# Antibody mutations against a GntR-family transcriptional regulator

Target, a GntR-family transcriptional regulator from the Terrabacteria group: MIQISYKDSRPIHEQVEDGIRRLVVSGALVPGEQLPSVRELASTLAINPNTIARAYRELEMQGYVCKVAGKGSFVSEGVPDDHQRITDLRSAFDEIATELLYLGIDLAALKKQLDKLACAMGGEGQND

Starting Fv, with heavy (HC) and light (LC) chains each numbered sequentially: VH: EVQLQQSGAELVKPGASVKLSCTASGFSLGGLYVHWVKQRPEQGLEWIGRIDPEEGDTKYDPKFQGKATITADTSSNSAYLQLSSLTSEDTAVYYCSRDFMTDTFRYWGQGTLVTVSA VL: DIQMTQSPSSLSASLGGKVTITCKASQDIGKKLAWYQHKPGKGPRLLIHYASNLQPGIPSRFSGSGSGRDYSFSISNLEPEDIATYYCLQSRLSYTFGGGTKLEIK

Predicted complex (target, then binder):
């Protein structure tokens, strides 16, 4: 579910963006699936509809969501192609992995964890 | 392909318990509600309850408090409905469905028939 | 707790005709109402959400309307595939199905 925290340092619209993006990336929300209307989601989360509308526009600009006139907003069929975000994510991954290795987490355990994540996303590659 | 696959039909005796499964394929259950619905031929559809598989939070219709227990296991991408102290009133088809904060059920499992007979 | 009264409980109509089914809530549900089609051996099929919003892929001969406590669902130009049981579902407070309407074609 999407959870909103008023104690979080992120603006509310970024929390909504991050929540929906996480569900798309995890495969909980699938390509071509219709998202809740701005009004429905705003009512469910008890927040301003303009905040949801902003979050949906940002997700559309980033390629995670597409709007179909008269029909609403949908999860995009394609994978976003954002080289800068990939670069930033790689850097963050390196930092996290380095600290896990320093704390004594076994390399084989990290590899097994990546295999589990890959399996969960598509059922491809069971044991590499 | 997005599917909710339910366990097979059950024939059980009064007083026993049964546990039904609902497994997602083509999508992850984490971050979605899973709902359970009872269908009796003459009494129509009844909402039983729901679970958030990530948080484990449940909500039940009061008529099913003490009768039904809903659980989930994100590692197996599955949700479960346990029915206890079975009676003839529990003979029904049980459906699972998923919902992302719309309170509308677009995806349904195929249903599991539970028959309670002496 | 919200109660839903669906009428009629059964309905018989001719091919090409029109039928109307109603649901009345025990209190204002703010259009948080959906309509489902249910055929034996299959899971329910969502037709309409938020009182009037037709789902993608559902023929335009299905329609819904209403507000407050009073909601209507209609099928025009009835076809043999429309033989089913129809349910409303309120989702304002918890979830309550209407009693259902069995549609037969005579």
């Amino acid at each position: 579910m999407i959870q909103i925290s008023y104690k979080d340092s992120r603006p509310i619209h970024e929390q909504v963006e991050d929540g929906i993006r996480r569900l798309v990336v995890s495969g909980a929300l699938v390509p071509g699936e219709q998202l809740p209307s701005v009004r429905e989601l705003a009512s469910t989360l008890a927040i301003n509809p303009n905040t949801i509308a902003r979050a949906y526009r940002e997700l559309e600009m980033q390629g995670y969501v597409c709007k179909v006139a008269g029909k609403g907003s949908f999860v995009s069929e394609g994978v976003p192609d954002d080289h800068q975000r990939i670069t930033d994510l790689r850097s963050a991954f390196d930092e996290i992995a380095t600290e896990l290795l320093y704390l004594g987490i076994d390399l084989a355990a990290l590899k097994k964890q990546l295999d589990k994540l890959a399996c969960a996303m598509g059922g491809e590659g069971q044991n590499d | 392909e997005v599917q909710l696959q339910q366990s097979g039909a059950e024939l059980v005796k009064p007083g026993a318990s049964v546990k039904l499964s609902c497994t997602a394929s083509g999508f992850s259950l984490g971050g979605l509600y899973v709902h359970w619905v009872k269908q009796r031929p003459e009494q129509g559809l009844e909402w039983i309850g729901r679970i958030d598989p990530e948080e484990g939070d449940t909500k039940y219709d009061p008529k099913f408090q003490g009768k039904a227990t809903i659980t989930a296991d994100t590692s197996s991408n599955s949700a479960y409905l346990q029915l206890s102290s079975l009676t003839s009133e529990d003979t029904a088809v049980y459906y699972c469905s998923r919902d992302f904060m719309t309170d509308t059920f677009r995806y349904w499992g195929q249903g599991t028939l539970v028959t309670v007979s002496a | 707790d919200i109660q839903m009264t669906q009428s009629p409980s059964s309905l018989s109509a001719s091919l090409g005709g029109k039928v109307t089914i109603t649901c009345k809530a025990s209190q204002d549900i703010g259009k948080k109402l959906a309509w489902y089609q249910h055929k034996p051996g299959k899971g329910p099929r969502l037709l309409i959400h938020y009182a009037s919003n037709l789902q993608p892929g559902i023929p335009s001969r299905f329609s819904g309307s209403g507000s407050g406590r009073d909601y209507s669902f209609s099928i025009s130009n009835l076809e043999p595939e429309d033989i089913a049981t129809y349910y409303c579902l309120q989702s304002r407070l918890s979830y309550t199905f209407g009693g259902g309407t069995k549609l037969e074609i005579k």

All structures and binding outcomes here are model predictions, not experimental findings.

## Round 1: HC L32Y/R98N and LC Y50K/P56L

HC L32Y/R98N with LC Y50K/P56L ranked far worse than the starting design, which remained the reference. HC R98 had formed a salt bridge with target E33, HC L32 had rested against target A28, and LC Y50 against target R39. The variant could not be placed reliably. Losing the bridge and bringing lysine near an arginine were both plausible costs, but neither was isolated.

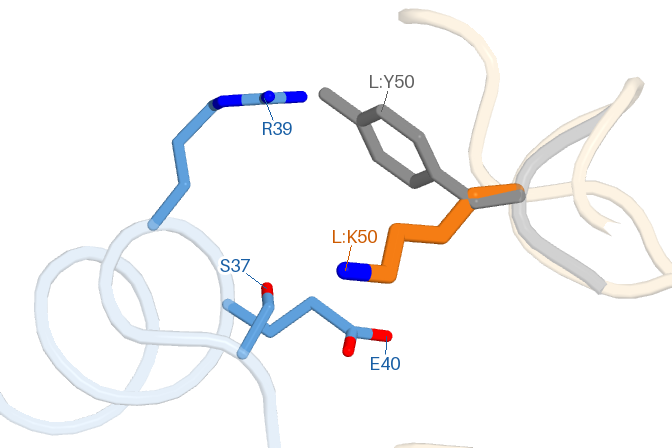
LC Y50K overlaid on the reference pose near target S37, R39 and E40, with the old side chain gray, the new one orange and target residues blue. These views use one predicted model apiece and draw its polar contacts as dashes; a bond that most other predictions lack is treated as absent in the text.

## Round 2: HC R98H

HC R98H was predicted to weaken binding greatly. No dependable pose emerged. Histidine is shorter than arginine and mostly neutral, so it probably could not sustain the salt bridge from this CDR-H3 position to target E33.

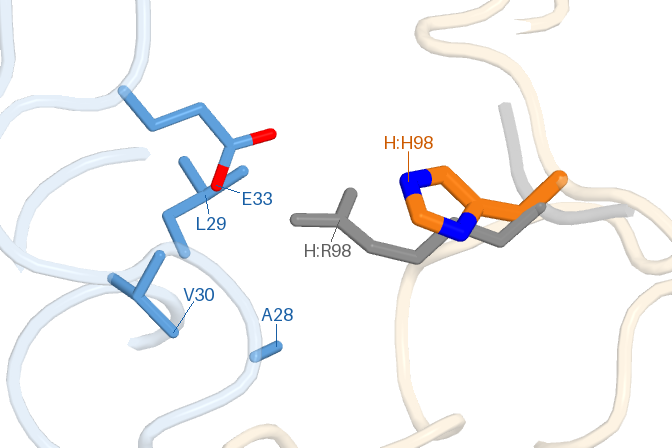
HC R98H overlaid on the reference pose near target A28, L29, V30 and E33.

## Round 3: HC M101L

HC M101L was predicted to improve binding and became the reference. In CDR-H3, methionine had contacted target M1, I2, T44 and L45, with a backbone hydrogen bond to T44. Leucine kept I2 and lay against target L29 and P36 instead.

Its neighbors adjusted: HC F100 exchanged target I2 and L23 for Q34, while HC L32 gained target M1 and L23. The compact, branched side chain apparently let these hydrophobic groups fit together better.

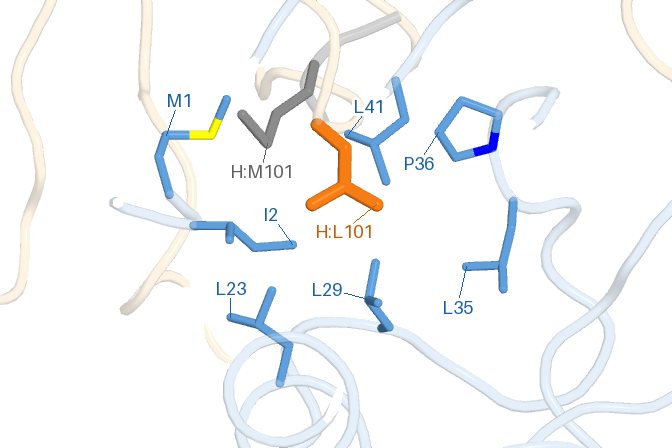
HC M101L among target M1, I2, L23, L29, L35, P36 and L41.

## Round 4: HC S28T/G30T/R106D and LC S94G

HC S28T/G30T/R106D with LC S94G ranked far below the reference and was dropped. Its placement was uncertain. HC S28 had shared a backbone hydrogen bond with target G27, and HC R106 had bonded to target E33 and the Q34 backbone. Reversing the charge beside E33 was a likely liability, although the threonines in CDR-H1 could also have contributed.

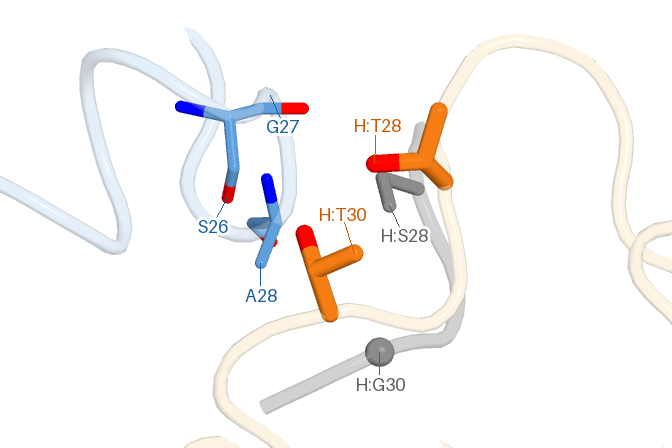
HC S28T/G30T overlaid on the reference pose near target S26, G27 and A28.

## Round 5: HC R98V

HC R98V was expected to be a much weaker binder. In the reference, the arginine reached both target E33 and the backbone of target A28. Valine's side chain can make neither polar interaction, and again no credible complex resulted. As with histidine, the loss of a long, charged donor offered the simplest explanation.

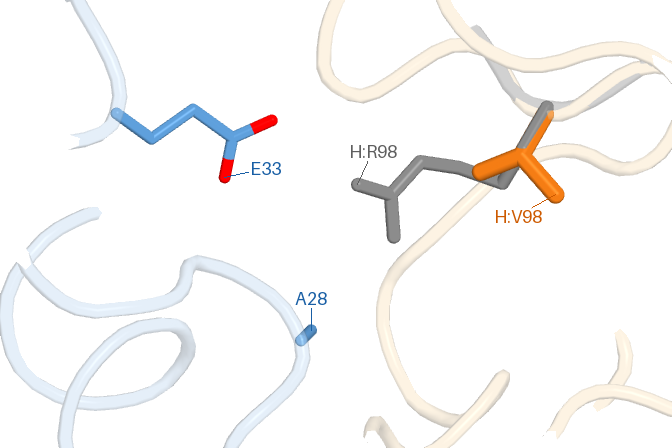
HC R98V overlaid on the reference pose near target A28 and E33.

## Round 6: HC D99G/F100L/L101F and LC Y50H

HC D99G/F100L/L101F with LC Y50H was predicted to impair binding, so the reference stood. HC F101 reached further hydrophobic residues, target I20, L23 and L41. However, HC L100 retained only P36 of target Q34, L35 and P36, and LC H50 only E40 of target R39, E40 and S43. HC T102 also lost target L41 and T44. These losses may have outweighed the gain.

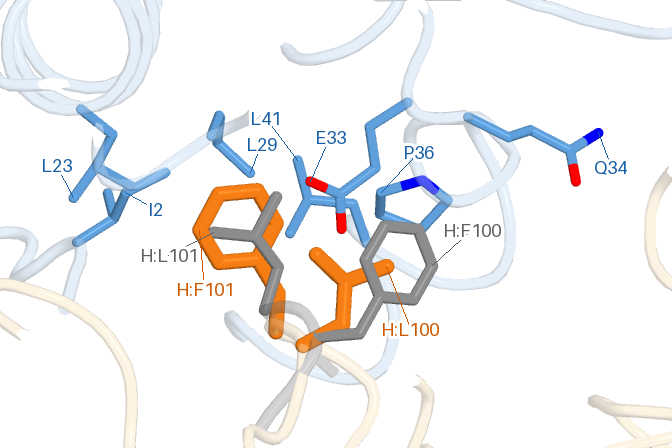
HC F100L/L101F with target I2, L23, L29, E33, Q34, P36 and L41.

## Round 7: HC Y33A

HC Y33A ranked about level with the reference and was not kept. The CDR-H1 tyrosine had leaned against target M1, which alanine only grazed, and HC L32 lost its M1 contact too. This packing at the target's N-terminus therefore seemed dispensable.

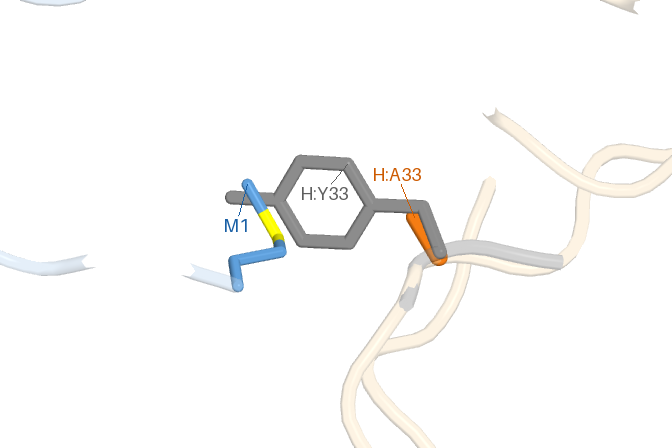
HC Y33A beside target M1.

## Round 8: HC S28N

With HC S28N, the design was predicted to bind more tightly and became the new reference. Asparagine preserved serine's backbone hydrogen bond and packing with target G27, and added a hydrogen bond to the backbone of target S26. The longer amide side chain probably reached a helix-end backbone group that serine could not.

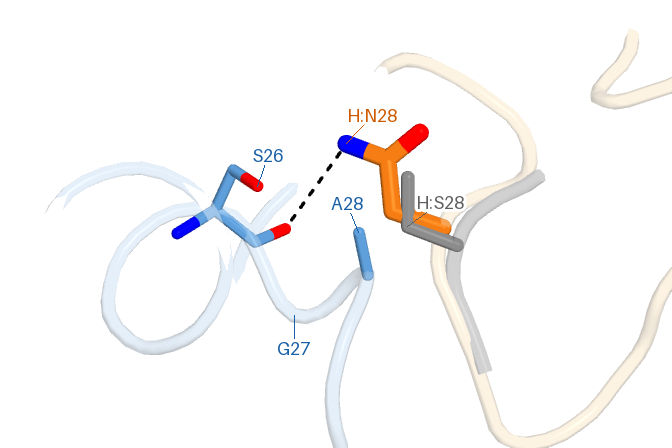
HC S28N beside target S26, G27 and A28.

## Round 9: HC G31P/D99Y/F100Y/L101Q

HC G31P/D99Y/F100Y/L101Q was predicted to impair binding severely, and no trustworthy pose was found. HC G31 had made a backbone hydrogen bond with target M1, which proline's rigid ring and missing amide hydrogen could disrupt. HC Y100 and Q101 also brought polar groups to the patch formed by target I2, L35 and P36. The individual costs remained unresolved.

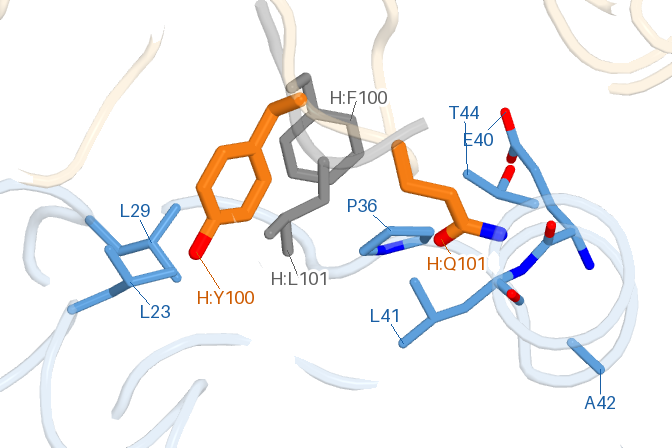
HC F100Y/L101Q overlaid on the reference pose near target L23, L29, P36, E40, L41 and T44.

## Round 10: LC K31R

LC K31R left predicted binding essentially unchanged and was set aside. The CDR-L1 lysine had no lasting contact with the target. Arginine brought its positive charge near target R39, without an evident penalty.

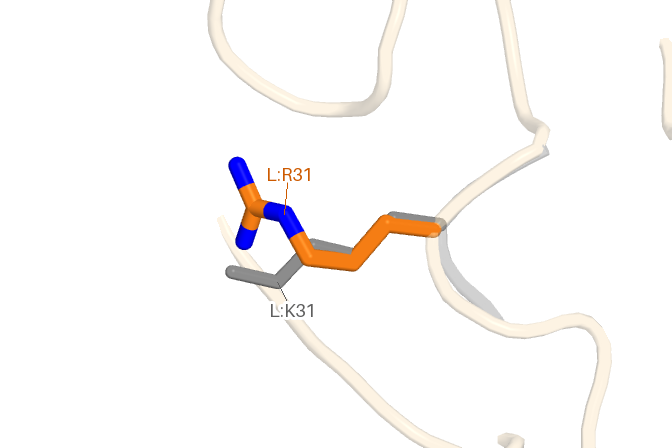
LC K31R, with no target residue close enough to be drawn.

## Round 11: HC R106T

HC R106T was expected to be a weaker binder than the reference. Threonine lost the arginine's salt bridge and packing with target E33, along with its hydrogen bond to the Q34 backbone. HC Y107 gained a hydrogen bond to E33 and HC F100 gained packing, while LC N53 lost its bond to target S37. These rearrangements apparently could not replace the charge pair.

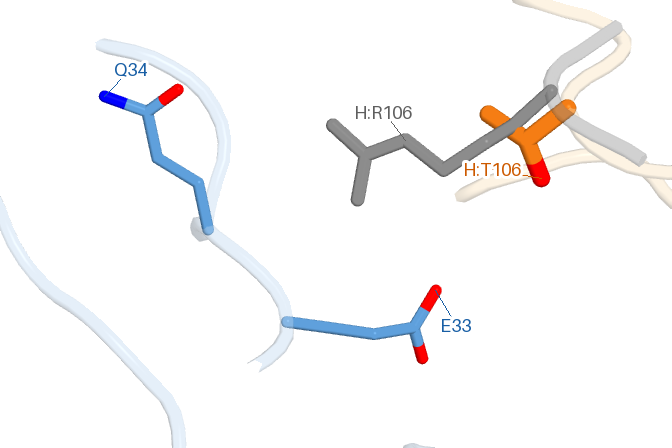
HC R106T near target E33 and Q34.

## Round 12: HC L32I/F100K/D103A/Y107P

HC L32I/F100K/D103A/Y107P ranked far worse, leaving the reference in place. The binding geometry could not be established. HC L32 had nestled among target M1, L23, A28 and L29, HC F100 against target L35 and P36, and HC Y107 against target E33. A charge on the hydrophobic patch or a proline ending CDR-H3 might each have been harmful.

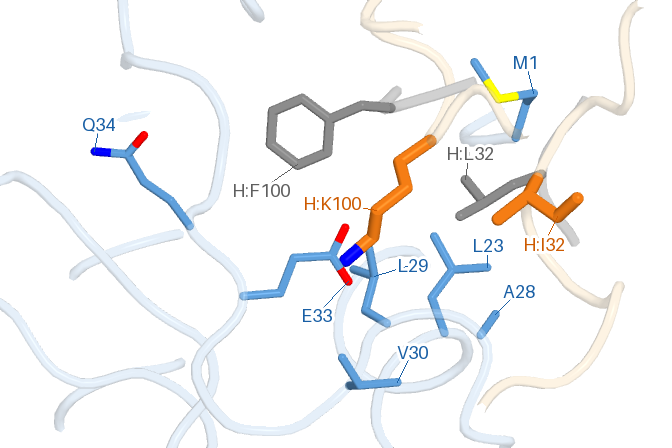
HC L32I/F100K overlaid on the reference pose near target M1, L23, A28, L29, E33 and Q34.

## Round 13: HC T104S/R106Y and LC K32R/Y50F

HC T104S/R106Y with LC K32R/Y50F was predicted to bind more weakly and was not retained. HC Y106 lost the arginine's bonds to target E33 and Q34, and LC R32 lost lysine's hydrogen bond to target T44. LC F50 preserved tyrosine's packing against target R39, E40 and S43. Given round 11, removal of HC R106 was the leading suspect.

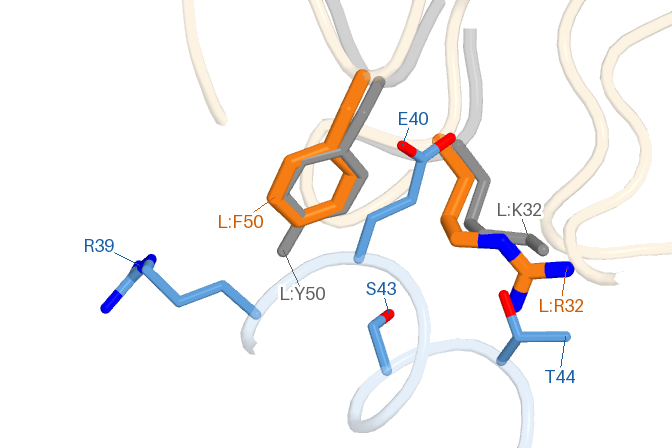
LC K32R/Y50F beside target R39, E40, S43 and T44.

## Round 14: LC S94G

LC S94G made no appreciable difference to the ranking and was left out. Neither residue at this CDR-L3 position engaged the target steadily, suggesting that the other mutations accounted for round 4.

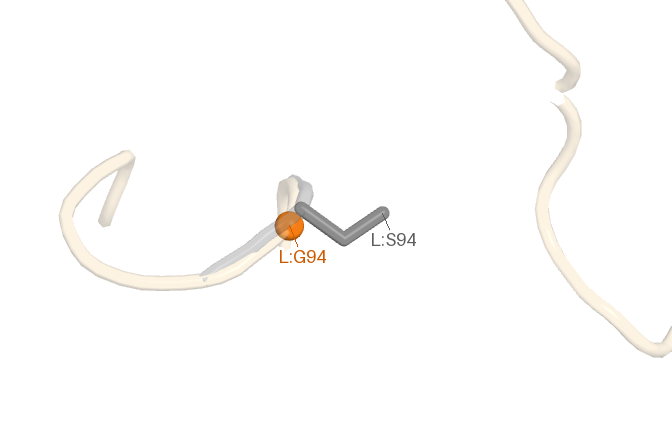
LC S94G, with no target residue near enough to be drawn.

## Round 15: HC F27N/N28A/L101W and LC H49S

HC F27N/N28A/L101W with LC H49S was predicted to weaken binding sharply and yielded no reliable complex. Alanine removed the HC N28 amide that had bonded to target S26, and serine replaced framework LC H49, a hydrogen-bond partner of target E40. Tryptophan may also have crowded target I2 and P36. No single cause could be assigned.

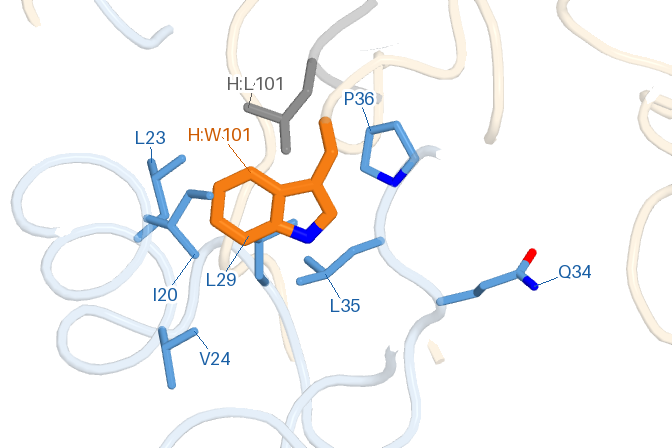
HC L101W overlaid on the reference pose near target I20, L23, V24, L29, L35 and P36.

## Round 16: LC P56I

LC P56I ranked much like the reference and was not adopted. This CDR-L2 position exchanged contact with target Q34 for target F74. Elsewhere, HC Y107 gained a hydrogen bond to target E33 while LC N53 lost one to target S37, so gains and losses seemingly balanced.

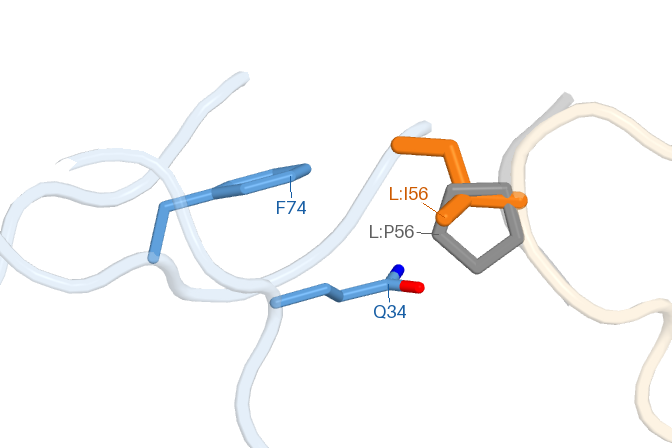
LC P56I near target Q34 and F74.

## Round 17: HC D52L and LC G30D/K32H/L93D

HC D52L with LC G30D/K32H/L93D was predicted to strengthen binding and became the reference. In CDR-L1, LC D30 formed a hydrogen bond to target S43, which glycine had only brushed. LC H32 gave up lysine's bond to target T44, but bonded to S43 and lay against both residues. HC L52 only skimmed target M1 and Q3, and LC D93 stayed out of steady contact. Better pairing with the helix's hydroxyl side chains was a plausible explanation, though no mutation was tested alone.

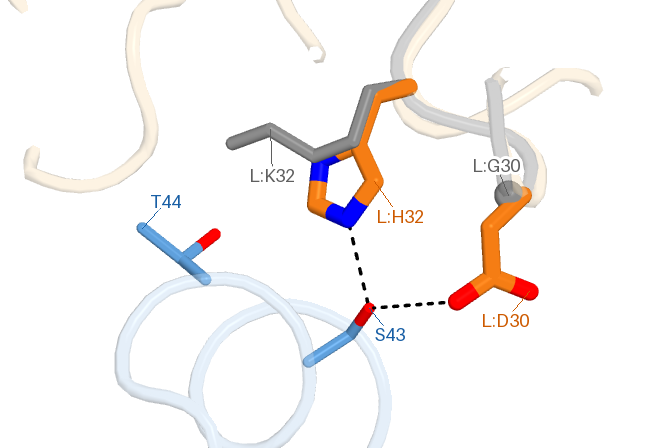
LC G30D/K32H beside target S43 and T44.

## The resulting design

The best design combined HC S28N/D52L/M101L with LC G30D/K32H/L93D. It ranked far better than the start, with a confidently predicted interface.

Final sequences: VH: EVQLQQSGAELVKPGASVKLSCTASGFNLGGLYVHWVKQRPEQGLEWIGRILPEEGDTKYDPKFQGKATITADTSSNSAYLQLSSLTSEDTAVYYCSRDFLTDTFRYWGQGTLVTVSA VL: DIQMTQSPSSLSASLGGKVTITCKASQDIDKHLAWYQHKPGKGPRLLIHYASNLQPGIPSRFSGSGSGRDYSFSISNLEPEDIATYYCLQSRDSYTFGGGTKLEIK

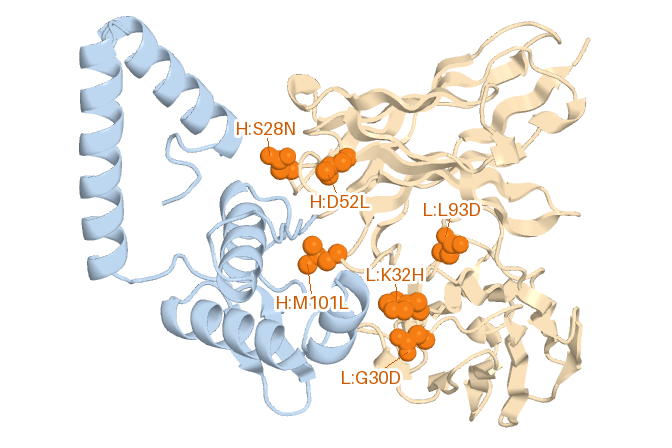
The final complex, with the target pale blue, the binder pale orange and side chains that differ from the start as orange spheres.

## What the target asked of a binder

The predictions favored arginine at both HC 98 and HC 106, paired with target E33 and the nearby backbone. Beside them, HC L32, F100 and L101 covered the hydrophobic surface around target I2, L23, L35 and P36, with leucine preferred to methionine at HC 101. Asparagine at HC 28 suited the backbone of target S26 and G27.

Along the target's R39–T44 helix, the favored design offered hydrogen-bonding side chains at HC T102 and LC D30, H32 and H49, plus an aromatic ring at LC Y50. HC 33 and LC 31, 56 and 94 tolerated the substitutions tried.

The clearest change to avoid was replacing either arginine. Polar or bulkier residues on the hydrophobic patch and new prolines in the HC loops also looked unfavorable, but were tested only alongside other mutations.